Sequence changes in a minibinder against an Actinomycetes ATPase

The target is an ATPase from Actinomycetes, possibly a single domain of the full protein. The site is a mostly helical surface that combines nonpolar side chains with charged and polar ones.

Target sequence: MKRYVLTGTPGSGKTAILRRLECDGHTVIEEAATDVIALRQAQGEPEPWTNPSFTEAITALQRRRQERAAALPGDVQFYDRSPVCTYALAVYLDHPVPDALSRELERIQAQRIYEEQVFFIQNLGSVTPTAARRITFEESLRFERIHREAYASFGYECVPITPGALPDRTAAIRKHLETN

Starting binder, 65 residues: MFKFDFDNDKKDFKSFLKWLNKEVKFSSSDDEKYKLFLLYKTFFELGGDSEDKDEILKIIKKYLK

Folding the sequences together gives this model.
Amino acid sequence: MKRYVLTGTPGSGKTAILRRLECDGHTVIEEAATDVIALRQAQGEPEPWTNPSFTEAITALQRRRQERAAALPGDVQFYDRSPVCTYALAVYLDHPVPDALSRELERIQAQRIYEEQVFFIQNLGSVTPTAARRITFEESLRFERIHREAYASFGYECVPITPGALPDRTAAIRKHLETN
Amino acid sequence: MFKFDFDNDKKDFKSFLKWLNKEVKFSSSDDEKYKLFLLYKTFFELGGDSEDKDEILKIIKKYLK
Repeated sequence: MKRYVLTGTPGSGKTAILRRLECDGHTVIEEAATDVIALRQAQGEPEPWTNPSFTEAITALQRRRQERAAALPGDVQFYDRSPVCTYALAVYLDHPVPDALSRELERIQAQRIYEEQVFFIQNLGSVTPTAARRITFEESLRFERIHREAYASFGYECVPITPGALPDRTAAIRKHLETN
Repeated sequence: MFKFDFDNDKKDFKSFLKWLNKEVKFSSSDDEKYKLFLLYKTFFELGGDSEDKDEILKIIKKYLK
């Protein structure tokens, strides 16, 4: 079983790529953070990312989904983000890294759960920042830097998927699978 | 071996709808019903008690707001 992580910046088209891969018959494991947010908001916690337990909950869901996916057929699975993204999120939010996340990061490295090559989905275009967007743009750059540094520090290699039409981006991913 | 596949989710969604229709009478889109199913599934995945209908109903009621 080969487990490939897809990650990238918000607005990169990652969701469309994952949906295309799923329509083509590939197994896709959904992003945990979005579902934790939705559940906690429904339970009466409007801003779950302010709670120090937030990244622990994401970690628990990521592990559960990965372990259940081990019973699924096929030789290849695609994961919408990973525990490394959850680590990057904890650093970005200035939250302590919970023990559960540290243990999960150790587990995925020791057991080689995810492939070393991580598909990094790049933005589809460039936007010149305005004065009104400068703080948001700087935070986006900070998150992206933390994100790339996290993958590198855990021994992963980010394989960029450059801007382009959806079929071309999907084909680039498939070509990489054929050469590895 | 435990196995997830599309037919299992389909069965789970149908069972969820039968239970939901008994507990709450409302008109909502199929898209909204599927979103409620995903909330229920996430609750279960995080170790929630699927027989705790008061907690599940709280989740549903807050989502519908």

In the starting complex, binder helix 2 sets L39, T42 and F43 against a target helix bearing D35, A38, L39 and A42. Binder E45 and L46 rest on target L61, and E45 forms salt bridges with target R65 and R68. From helix 3, binder E55 hydrogen-bonds to target Q43, binder I59 meets target L39 and Q43, and binder K62 lies against target A42 and G44.

All structures and binding changes are computed by a predictive model, not measured. Each candidate is made from, and compared with, the best design so far, called the parent sequence. Changes always refer to binder residues.

1. F44->W/E45->Q, both in helix 2, leaves computed binding about the same. Binder Q45 still rests on target L61 and R65, but a hydrogen bond to R65 replaces the salt bridges with R65 and R68, and a backbone hydrogen bond to target R64 is lost. Binder W44 grazes that arginine, whereas F44 had no stable partner, and the pose shifts. The charge at binder position 45 seems dispensable, although the tryptophan could be masking a loss. Neither change is kept.

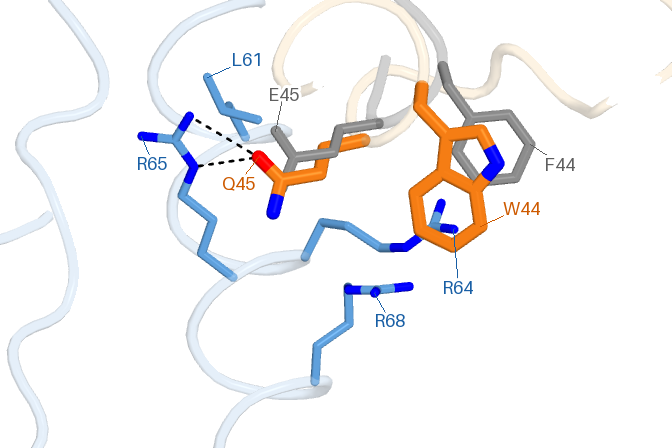
E45->Q/F44->W beside target L61, R64, R65 and R68, with old side chains in gray, new ones in orange and target residues in blue. These views use one predicted model apiece and draw its polar contacts as dashes; the text goes by what most predictions agree on, which may be fewer bonds.

2. With K41->R in helix 2, computed binding goes up. The lysine had no lasting contact with the target, while the arginine forms salt bridges with target E30 and D35. Its broad guanidinium group probably spans these carboxylates better than a lysine amine can, enough to outweigh the like charge of nearby target R65. Binder I59 also gains contact with target A42. This candidate becomes the parent sequence.

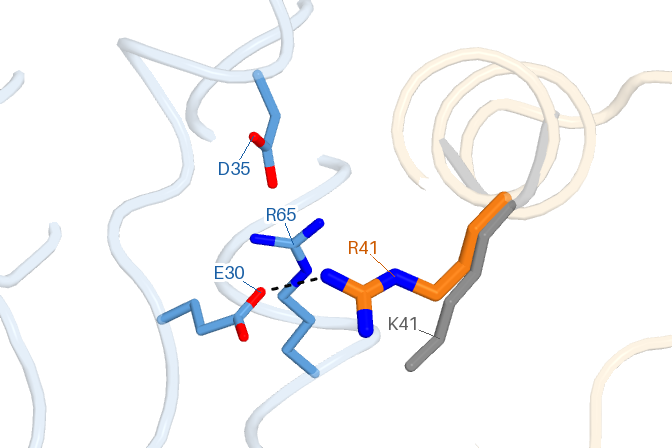
K41->R with target E30, D35 and R65.

3. L39->I/F44->V, also in helix 2, sends computed binding up. Binder I39 covers the same nonpolar patch as the leucine did, target A38, L39 and A42, and binder position 44 has no regular partner before or after. Elsewhere, binder L46 gains target A60 and binder I59 loses target A42. The beta-branched side chains may seat the helix a little differently, but neither can be credited alone. Both are carried forward.

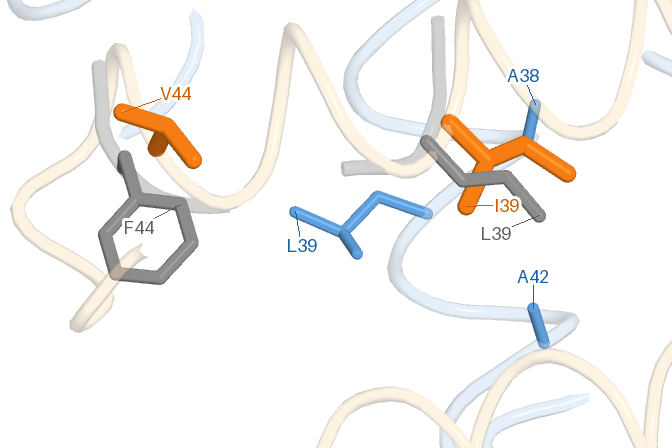
L39->I/F44->V with target A38, L39 and A42.

4. For D7->L/R41->A/L46->V, computed binding goes down. Alanine at binder position 41 gives up the salt bridges to target E30 and D35. Binder L46 sat against target A60 and L61, whereas the shorter valine only brushes target L39 and L61. Binder loop position 7 loses a faint contact with target L72. The losses along helix 2 are the likeliest cause, consistent with candidate 2, though their shares cannot be separated. The parent sequence is retained.

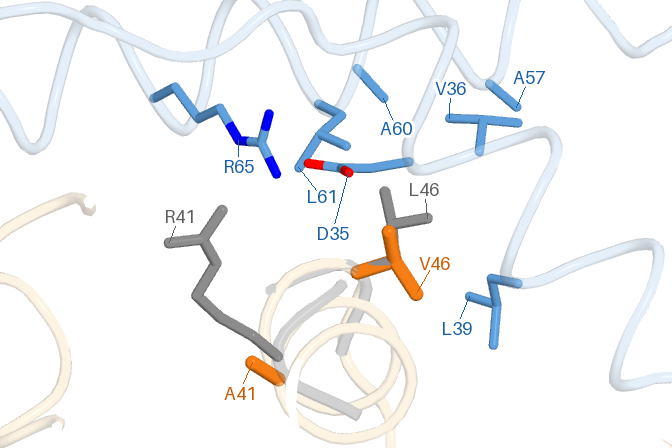
L46->V/R41->A with target residues including D35, L39, A60, L61 and R65.

5. K11->R/S15->G makes no appreciable difference to computed binding. Both positions lie in binder helix 1 and form no persistent target contact in either version. Binder D7 settles against target L72, without evident benefit. Unlike the arginine in candidate 2, this one finds no acidic partner on the target, which may be why it adds nothing. The changes are dropped.

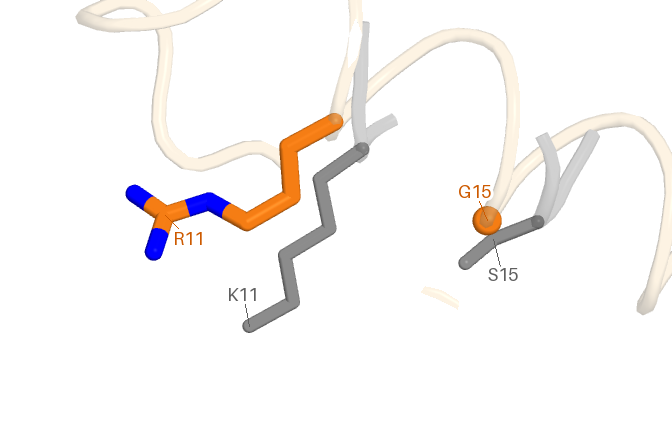
K11->R/S15->G, with no target residue near enough to be shown.

6. After I59->L in helix 3, computed binding holds level. The isoleucine lies against target Q43, and the leucine reaches target L39 and A42 as well. Meanwhile binder E45 loses its close packing with target R65, so a gain in one place may be offset in another. The parent sequence keeps isoleucine.

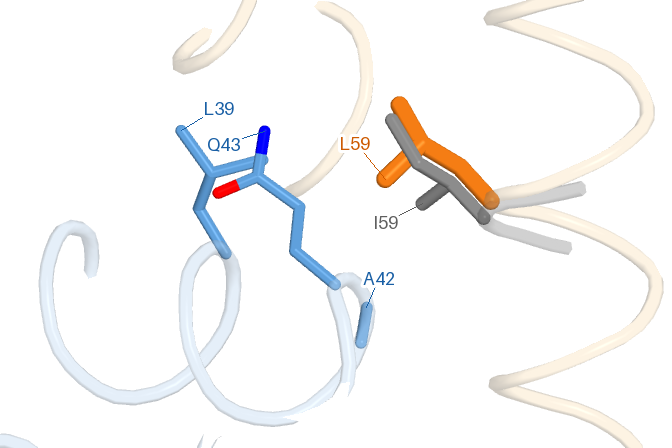
I59->L with target L39, A42 and Q43.

7. F6->E/S28->L, a pair of loop changes, moves computed binding up. Binder F6 lay against target R68, while the glutamate instead sits near the like-charged target E22. Binder position 28 has no consistent target contact as either residue. The pose shifts, and binder D9 is no longer close to target E30, so one potential repulsion replaces another. These contacts do not explain the gain. Both changes enter the parent sequence.

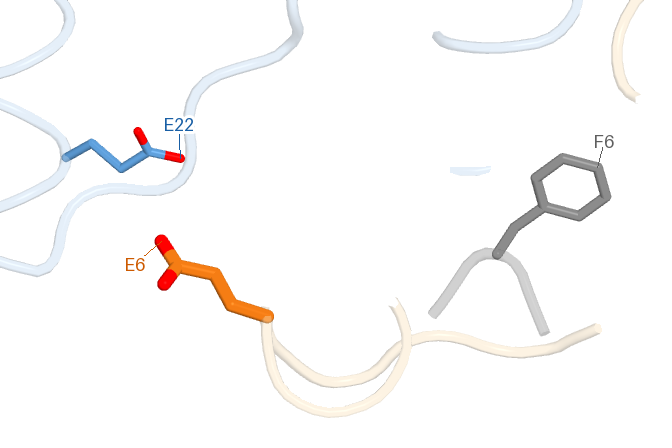
F6->E with target E22, the earlier binder superimposed on the new pose.

8. With V24->I, computed binding is essentially unchanged. This binder loop position does not engage the target with either side chain, so the extra carbon presumably has no target surface to cover. Valine stays.

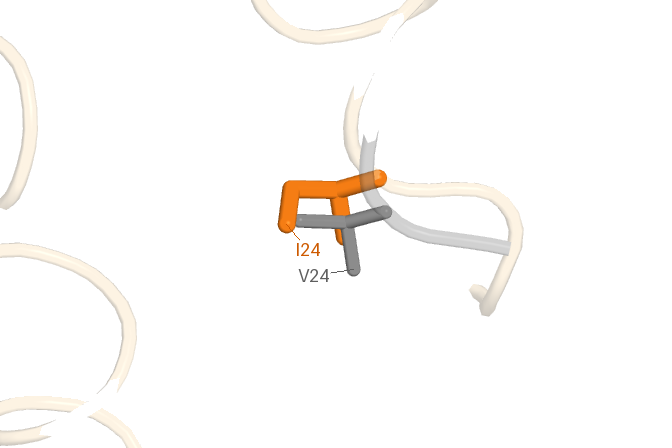
V24->I, with no target residue within drawing range.

9. F4->Y, in a loop near the binder's N-terminus, leaves computed binding where it was. The phenylalanine skims target L72, whereas the tyrosine lies against target I29. Either aromatic ring can pair with an aliphatic side chain, and the added hydroxyl and new partner appear to bring no net advantage. The change is not adopted.

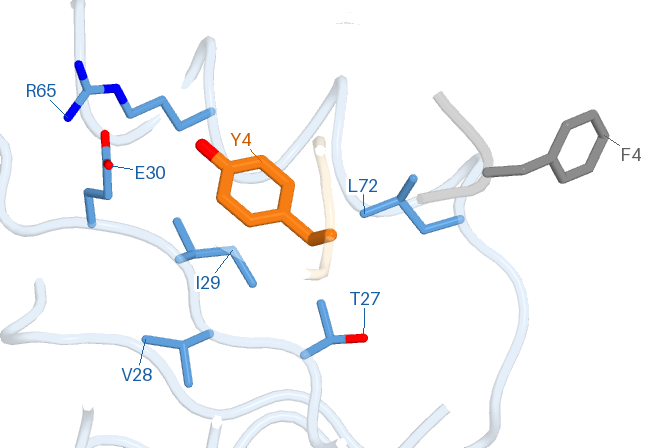
F4->Y with target residues including I29, E30, R65 and L72, the earlier binder overlaid on the new pose.

10. F2->V/I59->T brings computed binding down. Binder V2, in a loop, meets target I29 and A69, where F2 had no settled contact. In helix 3, binder T59 keeps target A42 but loses the isoleucine's contact with target Q43. Binder Y63 also replaces K62 against target A42. A smaller, more polar side chain at position 59 plausibly covers this helix less well, though the loop change may contribute. The parent sequence stands.

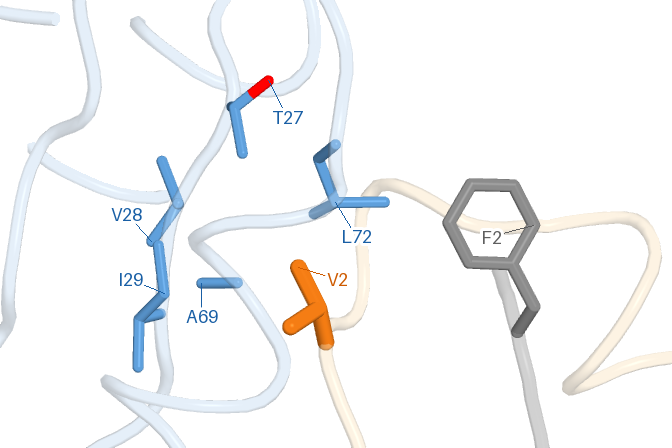
F2->V with target T27, V28, I29, A69 and L72, the earlier binder aligned to the new pose.

11. With D7->N/F26->Q/K62->M, computed binding goes up. Binder loop positions 7 and 26 have no stable target partner before or after. In helix 3, binder K62 touched target A42, and the methionine extends over both A42 and G44. A flexible, uncharged side chain should suit these small residues at the end of the target helix, but no candidate tests it alone. All three changes are carried forward.

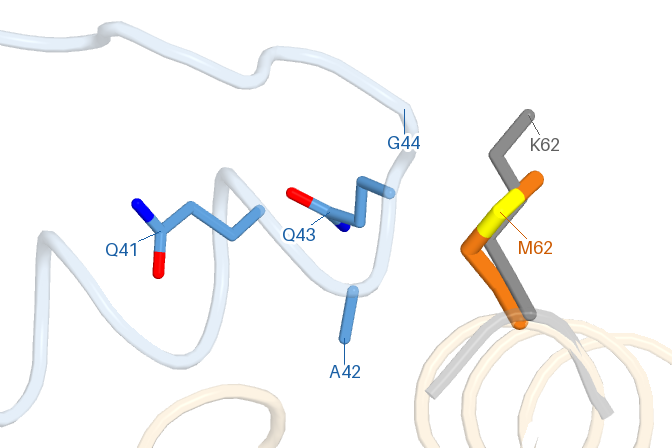
K62->M with target Q41, A42, Q43 and G44.

12. L38->N/I59->K takes computed binding sharply down. Binder L38, in helix 2, had no regular target contact, and the asparagine only just reaches target E30 and D35. Binder K59 keeps the isoleucine's partners, target A42 and Q43, and adds target L39, so lost contact is not the evident cause. The lysine may pay to bring a charge onto a largely nonpolar patch, and asparagine may weaken helix 2 or its packing within the binder. Either could account for the drop, and both changes are discarded.

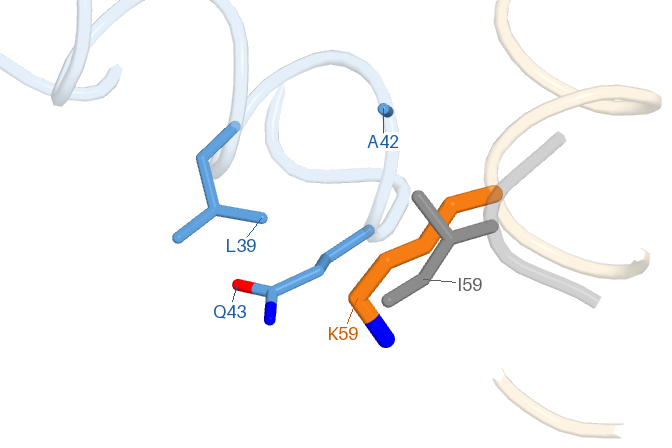
I59->K with target L39, A42 and Q43.

13. For N7->V, computed binding stays about level. Neither side chain at this binder loop position holds a contact with the target, so the nonpolar valine apparently gains nothing from target L72 and P73 in the vicinity. Asparagine is retained.

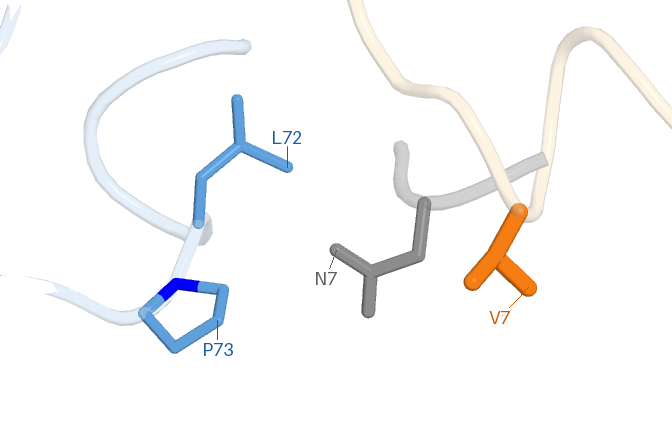
N7->V with target L72 and P73.

14. N7->A/Y63->R has no clear effect on computed binding. Binder position 7 again lacks a partner, and in helix 3 the arginine grazes target A42 just as the tyrosine did. Binder I59 picks up target L39. Binder position 63 seems peripheral enough to accept a charge. The parent sequence is unchanged.

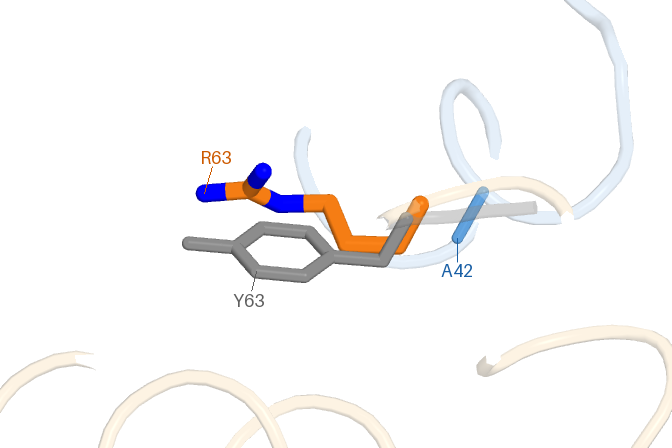
Y63->R with target A42.

15. After E6->K, computed binding remains much the same. In the parent sequence this loop glutamate has no persistent target contact, while the lysine lies against target E22 and forms a salt bridge with it. Binder F2 also gains contact with target E30. An ion pair on a loop outside the main site may barely repay the cost of shedding water and losing mobility. The change is not kept.

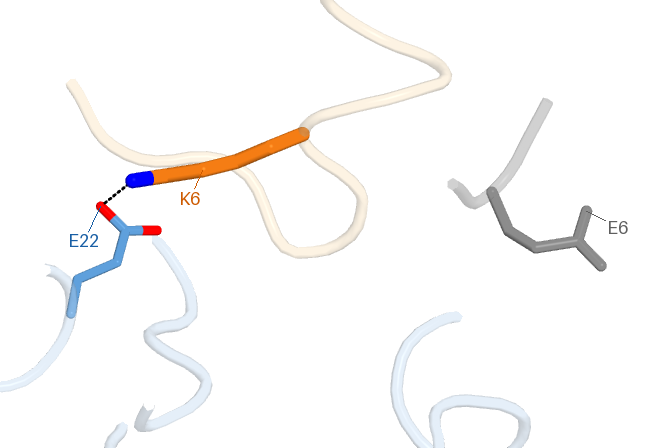
E6->K with target E22, the earlier binder superimposed on the new pose.

The best design overall is candidate 11, whose computed binding is far above that of the starting binder and whose interface is predicted with confidence. It carries F6->E/D7->N/F26->Q/S28->L/L39->I/K41->R/F44->V/K62->M.

Final sequence: MFKFDENNDKKDFKSFLKWLNKEVKQSLSDDEKYKLFLIYRTFVELGGDSEDKDEILKIIKMYLK

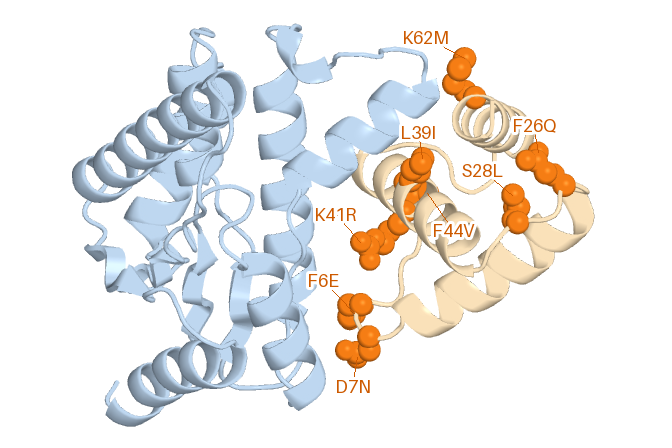
The final complex, with the target in pale blue, the binder in pale orange and side chains that differ from the start as orange spheres.

For this target, the predictions favor a binder whose helices 2 and 3 cover the nonpolar surface and pair with the charges beside it. The clearest preference is arginine at binder position 41, bridging target E30 and D35. Binder I39, T42 and F43 gather around target L39, although positions 42 and 43 are never varied. Binder position 46 appears to need the reach of leucine to meet target A60 and L61. Binder E45 pairs with target R65, though glutamine is tolerated in the one combination tried. In helix 3, the predictions favor isoleucine or leucine at binder position 59, against target A42 and Q43, and probably methionine at 62, over target A42 and G44.

The changes to avoid, each seen only in combination, are shortening the side chains at binder positions 41 and 46 and placing polar or charged residues at 38 and 59. Added contacts from the binder's N-terminal loop do not by themselves raise computed binding, and the gain from the loop changes at positions 6 and 28 remains unexplained.